Side-chain replacements in a nanobody designed against gamma-glutamyl-hercynylcysteine sulfoxide hydrolase

The target was gamma-glutamyl-hercynylcysteine sulfoxide hydrolase from Mycobacterium tuberculosis.

Target sequence: MCRHLGWLGAQVAVSSLVLDPPQGLRVQSYAPRRQKHGLMNADGWGVGFFDGAIPRRWRSAAPLWGDTSFHSVAPALRSHCILAAVRSATVGMPIEVSATPPFTDGHWLLAHNGVVDRAVLPAGPAAESVCDSAILAATIFAHGLDALGDTIVKVGAADPNARLNILAANGSRLIATTWGDTLSILRRADGVVLASEPYDDDSGWGDVPDRHLVEVTQKGVTLTALDRAKGPR

Starting nanobody, numbered sequentially along the chain: ELQLVESGGGLVQAGGSLTVSCAASGFTYSNTLEHWSRQAPGKERELVATIETFDYIVYADTVKGRFTISRDNAKNTLYLQMNSLKPEDTAMYYCARSVYSGKLRDYWGQGTQVTVSG

Co-folded model of the target and the binder:
């Protein structure tokens, strides 16, 4: 289980999304308001941001709330597209930088909020870690992000207990799914935020229904219902 | 060896005030998350107030404007000043400290009872 946040819009500082909001990811690392499983997200943090079309990552396996380097540097990191996350590791998974979102294929950044049985995932795609979220990320990257909805439906059919909230970014698009956990949207004058939960009490936050795909581009925001997996017969 | 001990609980009338405190001993770590949580009978434990390494403070919505968390690092003591108390504030109040030193460890006190008559 984790909390994640995506931004697409004007150039903004990472701190303005993660530290400055009264219930931002810093606070969500120890006091999330909408988290259904676990009390803290203290098993690492990551910030992905785009330098033009090039994804860059800054990650740690330590808790976000006490990181003095993050507090010093985050105001100076500015980007038009940001993906940030705080991690709560599933029992038995490694706590290490390679298991910390966001994951990448060199073009996309991706975070997974949830849990999945690794046995239902294909063995072929190379993953950054043995943790379930990293293997899921490798599976999604191998199928491509245009197929994200279909991939999540198939994985959810193979593991009925899975929680498969995905957030991915490529510098010009955000794509997300809801599958067993929360996601909220804030449309600002300068861009769009997708977040596991609102980072403030702005009345403009809206909730995404469960089992949906969300896409954000310069053209706007679209929501598409995810169908149940079609089985044989 | 590492201990958190709450004190200052008791019976108070609705509308009254009370301060609870938490003395810490044996802690040498500087990078901590400190908080007060409470548990009413038959309810889950809920977070009341936090103070983190950079002195950033968060309150539960149910206590905002009425409760104040503070700490005295010289005495290694955490405080919760509770004003405008309501019967629904009746609970066992626990202090806690989350400490990271290569691994996250949580320490909890035994609790102090606060009862608000109304």
């Amino acid at each position: 289980m984790c909390r994640h946040l995506g931004w697409l819009g004007a150039q903004v500082a990472v701190s303005s999304l993660v530290l400055d909001p009264p219930q931002g990811l810093r606070v969500q690392s120890y006091a999330p308001r909408r988290q259904k499983h676990g009390l803290m997200n203290a098993d690492g943090w990551g910030v992905g941001f785009f330098d033009g079309a090039i994804p860059r990552r800054w990650r740690s396996a330590a808790p976000l709330w006490g990181d003095t380097s993050f507090h010093s540097v985050a105001p100076a990191l500015r980007s038009h597209c940001i993906l940030a996350a705080v991690r709560s590791a599933t029992v038995g998974m490694p706590i290490e930088v390679s298991a910390t979102p966001p994951f990448t294929d060199g073009h996309w950044l991706l975070a997974h909020n949830g849990v999945v049985d690794r046995a239902v995932l294909p063995a072929g795609p190379a993953a950054e870690s043995v943790c379930d979220s990293a293997i899921l990320a490798a599976t999604i990257f191998a199928h491509g992000l245009d197929a994200l909805g279909d991939t999540i439906v198939k994985v959810g059919a193979a593991d009925p207990n899975a929680r498969l909230n995905i957030l991915a970014a490529n510098g010009s698009r955000l794509i997300a799914t809801t599958w067993g956990d929360t996601l909220s949207i804030l449309r600002r004058a300068d861009g769009v935020v997708l977040a596991s939960e609102p980072y403030d009490d702005d009345s403009g936050w809206g909730d995404v229904p469960d089992r949906h795909l969300v896409e954000v581009t310069q053209k706007g925001v679209t929501l598409t219902a995810l169908d149940r997996a079609k089985g044989p017969r | 060896e590492l201990q958190l001990v709450e004190s200052g609980g008791g019976l108070v009338q609705a509308g009254g005030s009370l301060t609870v405190s938490c003395a810490a001993s044996g802690f040498t770590y500087s990078n901590t998350l400190e908080h007060w949580s409470r548990q009413a009978p038959g309810k889950e434990r809920e977070l009341v107030a936090t103070i983190e390494t950079f002195d950033y403070i968060v309150y539960a919505d149910t206590v905002k404007g009425r409760f104040t968390i503070s700490r005295d690092n010289a005495k290694n003591t955490l405080y919760l000043q509770m004003n405008s108390l309501k019967p629904e504030d009746t609970a066992m109040y626990y202090c806690a400290r989350s400490v990271y030193s290569g691994k996250l460890r949580d320490y909890w006190g035994q609790g102090t009872q606060v009862t608000v008559s109304g």

All structures and effects described here were computed, and none was measured in an experiment.

1. The first round applied Leu33Phe/Thr53His/Ser98Phe to the starting binder, which served as the reference. Leu33 had rested against target Tyr30 and Trp65, while Thr53 grazed target Gly66 and Ser98 grazed target Met40 and Trp65. Computed binding fell steeply, and the replacements were dropped. The binder could no longer be placed reliably. Three added rings may have crowded the surface around target Trp65, although none could be blamed individually.

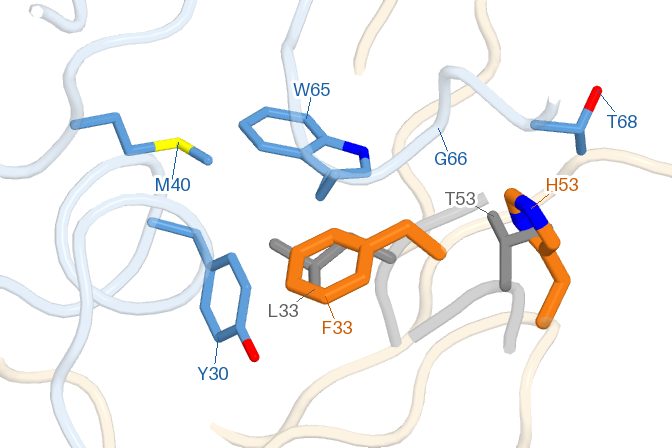
Leu33Phe and Thr53His, with old side chains in gray, new ones in orange, and target Tyr30, Met40, Trp65, Gly66 and Thr68 in blue. The close-ups each come from a single predicted structure, whose polar contacts are dashed; the text follows the consensus of the predictions, so the two can differ.

2. Thr32Pro/Leu104Val altered a CDR1 threonine with no lasting target contact and a CDR3 leucine that lay against target Trp65. Computed binding went up slightly, and this design became the reference. Pro32 also stayed clear of the target, whereas Val104 settled on target Pro63. Binder Glu52 gained packing against target Arg26, while binder Leu47 and Phe54 lost theirs against target Ala31 and Gly66, respectively. The shorter valine may have fitted well, or proline may have stiffened CDR1.

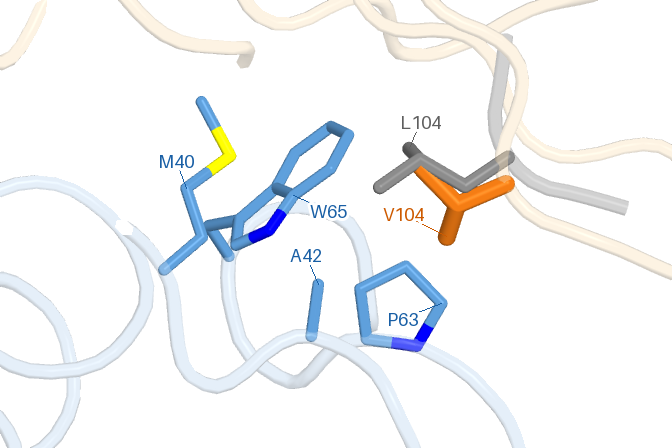
Leu104Val beside target Met40, Ala42, Pro63 and Trp65.

3. Next came Asn31Ile/Phe54Ala/Val58Thr. Asn31 had hydrogen-bonded to the backbone of target Gly66, Phe54 had covered target Thr68 and His71, and Val58 had pressed against target Val27 and Tyr30. The combination lowered computed binding and was set aside. Ile31 and Ala54 made no stable contact, and Thr58 only brushed the target. The missing hydrogen bond and the reduced nonpolar contact were both plausible causes.

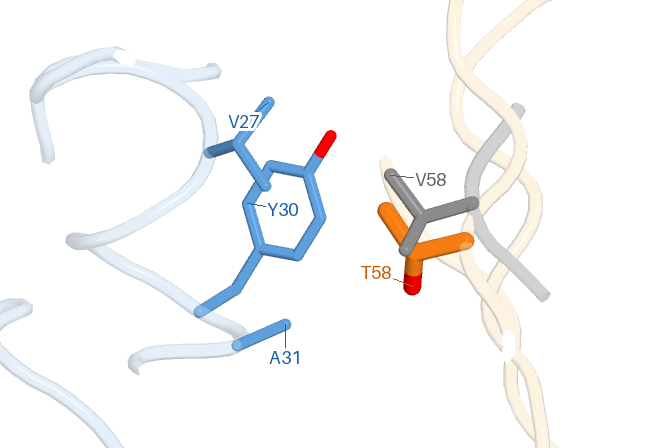
Val58Thr with target Val27, Tyr30 and Ala31.

4. Tyr56Leu replaced a CDR2 tyrosine that lay along target Arg26 and Val27 and hydrogen-bonded to the backbone of target Pro22. Computed binding held about level, so the reference stood. Leu56 retained only the packing against Arg26, and binder Leu47 regained target Ala31. The ring and its hydroxyl therefore seemed dispensable in this setting.

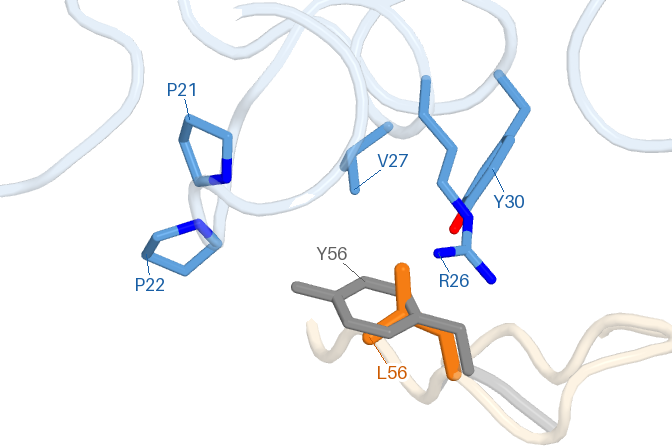
Tyr56Leu near target Pro22, Arg26, Val27 and Tyr30.

5. Pro32Glu put an acid in place of the CDR1 proline, which had no persistent partner on the target. There was little change in computed binding, and proline stayed. Glu32 found no partner either, although binder Tyr56 let go of target Pro22 and Val27 and binder Leu47 met target Ala31. The result suggested that proline's rigidity was not essential here.

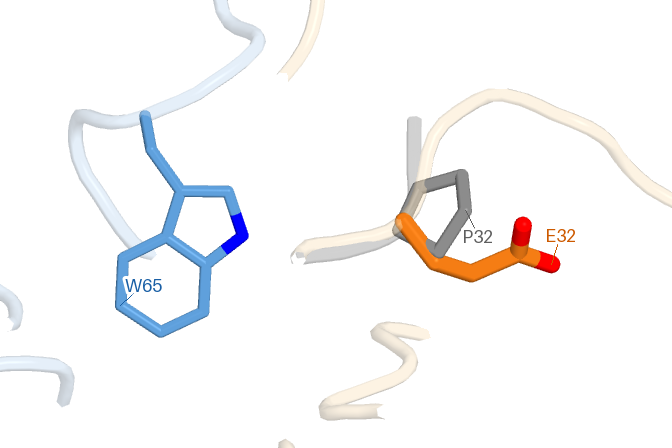
Pro32Glu shown with target Trp65.

6. Thr53His/Tyr56Glu/Val58Trp changed three CDR2 residues. Thr53 had skimmed target Gly66, Tyr56 had touched target Pro22, Arg26 and Val27, and Val58 had met target Val27 and Tyr30. Computed binding remained much the same, and the set was not adopted. Glu56 formed a salt bridge with target Arg26, Trp58 hydrogen-bonded to target Gln23 while covering Val27, Tyr30 and Ala31, and His53 grazed target Thr68. The new contacts perhaps only repaid the lost tyrosine contacts and the cost of stripping water from polar groups.

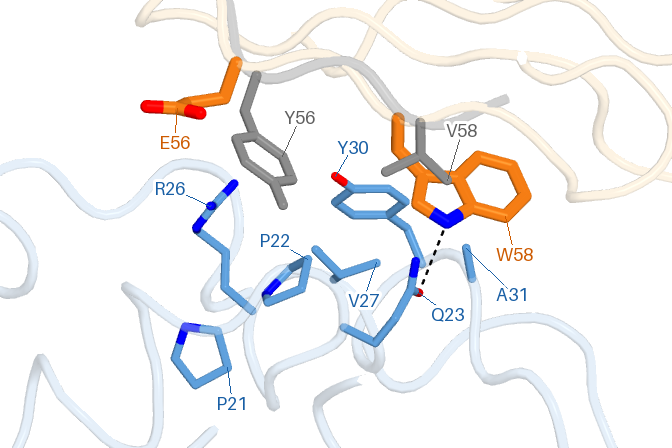
Val58Trp and Tyr56Glu among target Gln23, Arg26, Val27, Tyr30 and Ala31.

7. Thr53Leu alone replaced the threonine that lightly touched target Gly66. Computed binding rose, making this the new reference. Leu53 nestled against target Gly66, Thr68 and His71, and its backbone hydrogen-bonded to target Arg26. In this version of CDR2, the longer nonpolar side chain probably covered surface that threonine could scarcely reach.

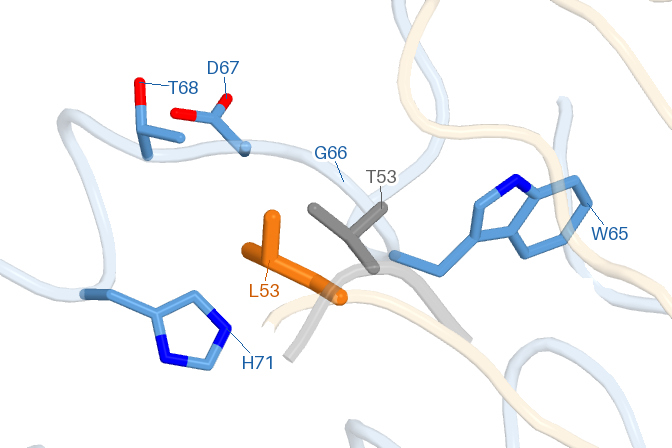
Thr53Leu alongside target Trp65, Gly66, Asp67, Thr68 and His71.

8. In Phe54Leu/Tyr100Leu/Asp106Ile, two aromatic residues and an acid became aliphatic. Phe54 had leaned on target His71 and Tyr100 on target Ala62 and Pro63, while Asp106 had no regular contact. A large drop in computed binding followed, leaving the reference in place. No dependable bound arrangement emerged. Aromatic rings stack well on proline, which made the loss of Tyr100 a reasonable suspect, but that replacement was never tested alone.

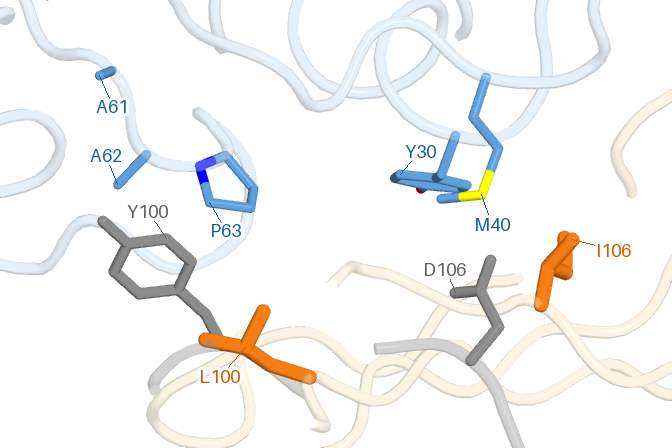
Tyr100Leu and Asp106Ile with target Met40, Ala61, Ala62 and Pro63.

9. Thr50Phe/Glu52Gln involved two CDR2 residues that touched target Tyr30. Glu52 also hydrogen-bonded to that tyrosine and made a salt bridge with target Arg26. Computed binding went down sharply, and the pair was discarded. The modelled complex was too uncertain for contacts to be read. Neutral glutamine cannot form the salt bridge, and phenylalanine may have been too large beside Tyr30, so either change could have been responsible.

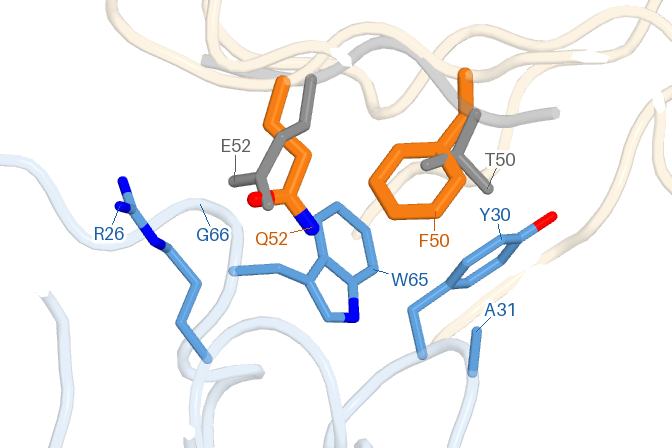
Glu52Gln and Thr50Phe near target Arg26, Tyr30, Ala31 and Trp65.

10. This round combined Asn31Phe/Glu52Asp/Leu53Thr. Asn31 had touched target Gly66, Glu52 had held target Arg26 and Tyr30, and Leu53 had contacted target Arg26, Gly66, Thr68 and His71. Computed binding hardly moved, and the reference was retained. Asp52 preserved the salt bridge and hydrogen bond, but Phe31 lost contact and Thr53 made only glancing ones. Binder Phe54 spread onto target Gly66, Asp67 and Thr68, possibly compensating for the missing leucine.

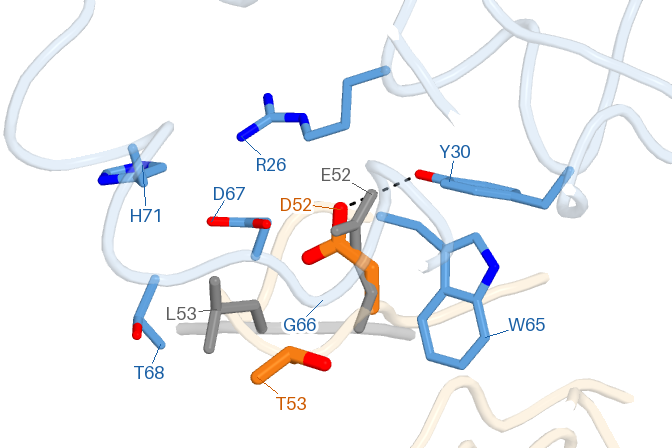
Glu52Asp and Leu53Thr beside target Arg26, Tyr30, Gly66, Thr68 and His71.

11. Ser98Leu enlarged a CDR3 serine that by then sat against target Trp65. Computed binding probably went down, and serine was kept. Leu98 reached target Met40 as well as Trp65, but CDR2 contacts shifted, with binder Leu53 leaving target His71 and binder Tyr56 trading target Val27 for His71. Extra bulk in one loop may have disturbed the seating of another.

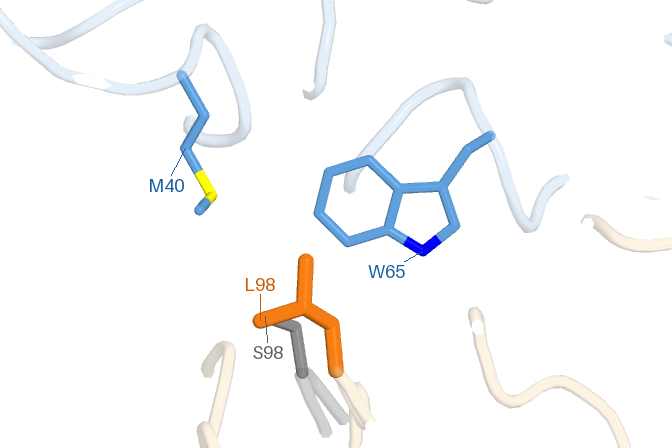
Ser98Leu next to target Met40 and Trp65.

12. Ser30Asp/Tyr56Leu changed a CDR1 serine without a stable contact and the tyrosine lying on target Arg26 and Val27. Computed binding declined, and neither replacement was taken up. Asp30 did not engage the target, Leu56 touched only Arg26, and binder Leu53 lost target Gly66. A new salt bridge between binder Asp61 and target Arg33 was among gains that did not offset the loss. Because Tyr56Leu alone had been neutral, the added acid or the presence of Leu53 may have made the difference.

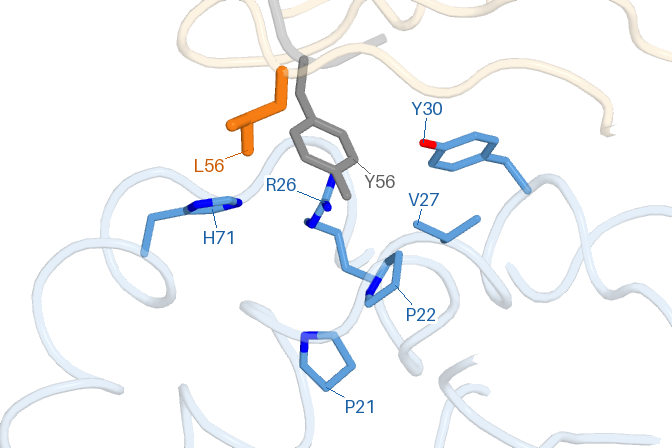
Tyr56Leu with target Pro22, Arg26, Val27, Tyr30 and His71.

13. Leu33Met/Tyr56Phe/Val104Trp made one replacement in each CDR. Leu33 had contacted target Tyr30 and Trp65, Tyr56 target Arg26 and Val27, and Val104 target Pro63 and Trp65. Computed binding fell far below that of the reference, which stood. The binder had no trustworthy placement. Tryptophan may have overfilled the space occupied by valine, though the other two replacements could not be cleared.

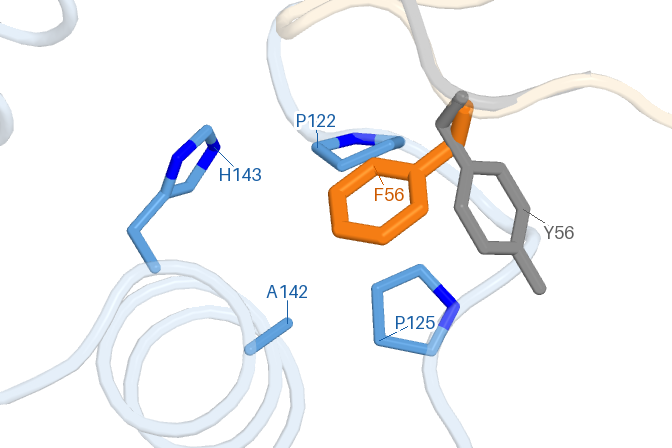
Tyr56Phe, with the old binder superposed on the new pose, near target Pro122, Pro125, Ala142 and His143.

14. Phe54Ser/Tyr56Leu/Ile57Lys lay entirely within CDR2. Phe54 had rested on target His71 and Tyr56 on target Arg26 and Val27, while Ile57 had no lasting contact. Computed binding went up, and all three entered the reference. Ser54 hydrogen-bonded to target Arg26, Leu56 lay against the same arginine, and Lys57 remained free. Binder Leu53 gave up target Gly66 and Thr68. A polar and a nonpolar partner together may have suited arginine, with its charged tip and aliphatic stem, but the contributions were not separated.

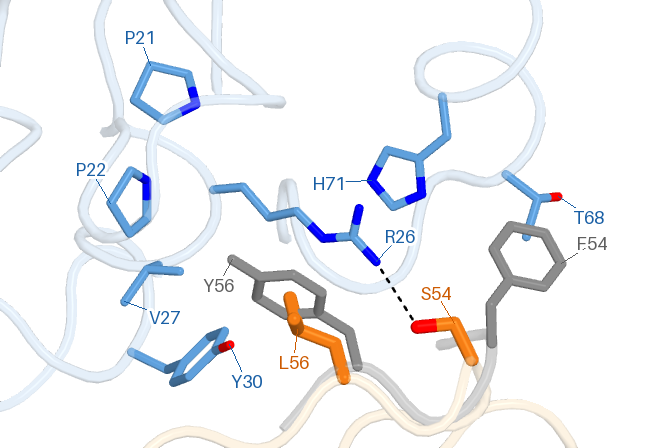
Tyr56Leu and Phe54Ser among target Arg26, Val27, Thr68 and His71.

15. Asn31Val removed the CDR1 amide that touched target Gly66 and hydrogen-bonded to its backbone. This single replacement brought computed binding down, so asparagine stayed. Val31 made no consistent contact, and binder Val104 slipped off target Pro63. The valine side chain cannot form hydrogen bonds, which probably cost this particular design a useful anchor.

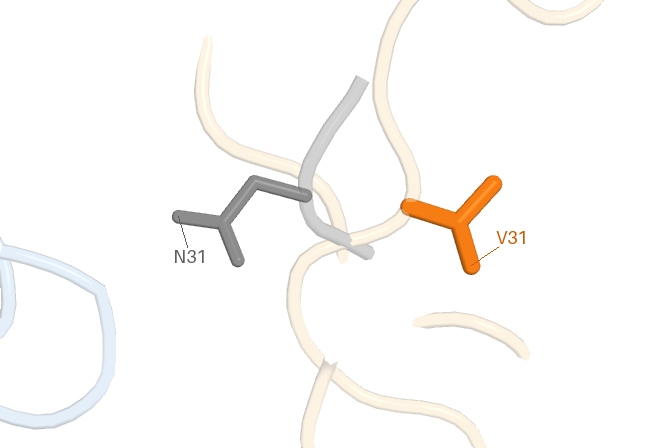
Asn31Val, with the old binder overlaid on the new pose and no target residue near enough to draw.

16. Asp55Gly/Ser101Asn/Asp106Thr replaced one CDR2 and two CDR3 residues, none in sustained contact with the target. Computed binding increased, and the design became the reference. The new residues made no sustained contacts either, so contacts did not explain the gain. Removal of two negative charges, or a freer CDR2 backbone at glycine, may have helped.

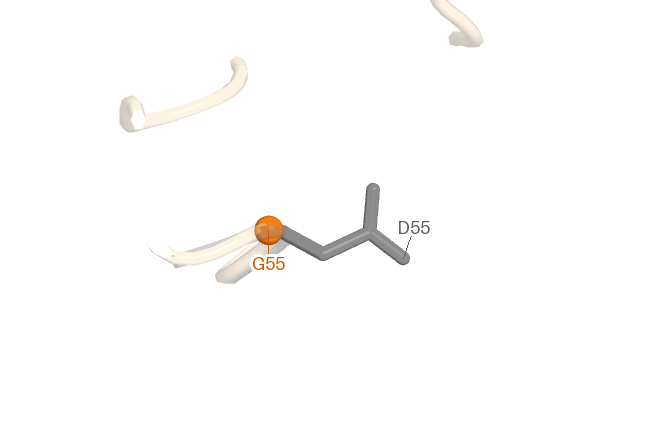
Asp55Gly, with no target residue within drawing range.

17. Glu52Asp/Leu53Thr/Lys57Leu shortened the acid bound to target Arg26 and Tyr30 and changed two residues that then had no stable contact. Computed binding was essentially unchanged, as was the reference. Asp52 again kept the salt bridge and hydrogen bond, suggesting that the carboxylate mattered more than chain length. Thr53 hydrogen-bonded to the backbone of target Trp65, but binder Lys64 approached target Arg33, and their repulsion may have cancelled any benefit.

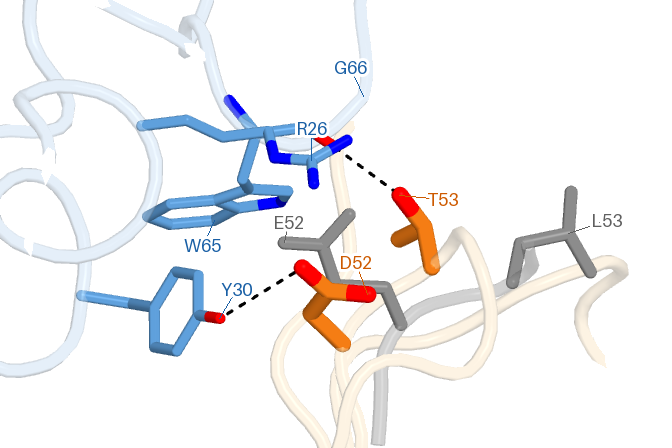
Glu52Asp and Leu53Thr with target Arg26, Tyr30, Trp65 and Gly66.

18. Asn31Val/Glu34Met/Leu53Thr replaced the asparagine bonded to the backbone of target Gly66, together with two residues lacking regular contacts. Computed binding stayed about even, and the set was not carried forward. None of the new residues engaged the target, and binder Lys64 again neared target Arg33. The contacts did not show why Asn31Val was tolerated here after lowering computed binding in round 15.

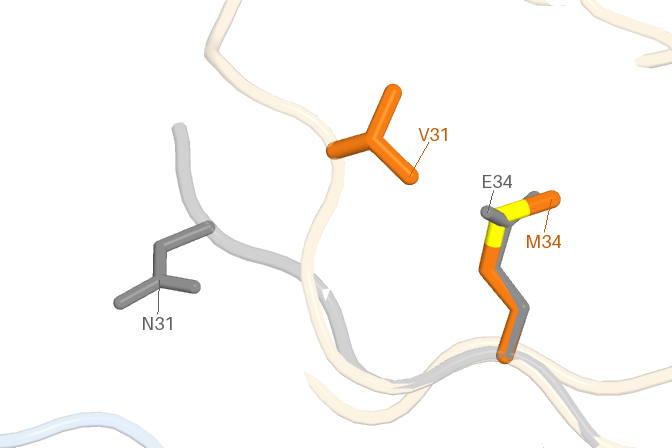
Asn31Val and Glu34Met, with the old binder superposed on the new pose and no target residue close enough to show.

The best design was that of round 16, which carried Thr32Pro/Thr53Leu/Phe54Ser/Asp55Gly/Tyr56Leu/Ile57Lys/Ser101Asn/Leu104Val/Asp106Thr. Its computed binding was far above that of the starting nanobody, and its interface was predicted with moderate confidence.

Final sequence: ELQLVESGGGLVQAGGSLTVSCAASGFTYSNPLEHWSRQAPGKERELVATIELSGLKVYADTVKGRFTISRDNAKNTLYLQMNSLKPEDTAMYYCARSVYNGKVRTYWGQGTQVTVSG

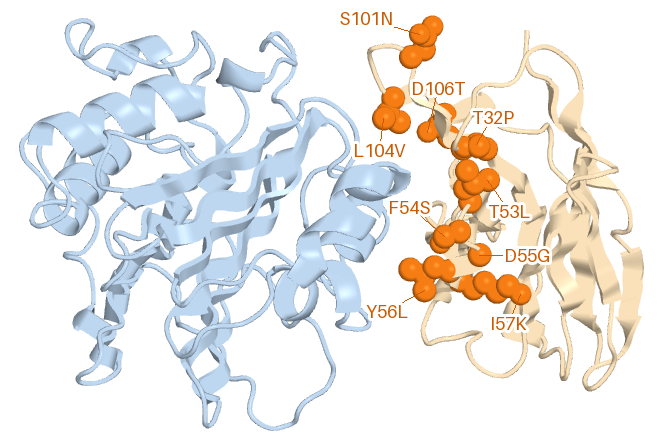
The whole final complex, with the target in pale blue, the binder in pale orange and side chains that differ from the start as orange spheres.

The predictions favored a binder that engaged target Arg26 and Tyr30 through CDR2. This called for an acid at binder position 52, with glutamate and aspartate both serving, supported by a small hydrogen-bonding residue at 54 and leucine at 56 beside the arginine. Binder Thr50 and Val58 supplied compact packing around the tyrosine, and framework Leu47 met target Ala31. Leucine at 53 raised computed binding when introduced, but appeared replaceable in later combinations.

On the target stretch from Ala62 to Gly66, the predictions favored moderately sized nonpolar residues, binder Leu33 and Val104, against target Trp65, with a small residue at 98 and the ring of binder Tyr100 over target Ala62 and Pro63. The hydrogen bond from binder Asn31 to target Gly66 seemed worth keeping, although its value depended on the surrounding sequence.

The predictions argued against combinations that put bulky rings at binder positions 33, 50, 98 or 104, neutralized position 52 or removed the ring at 100. Each of those warnings came from several replacements made together, so none was established for a single position.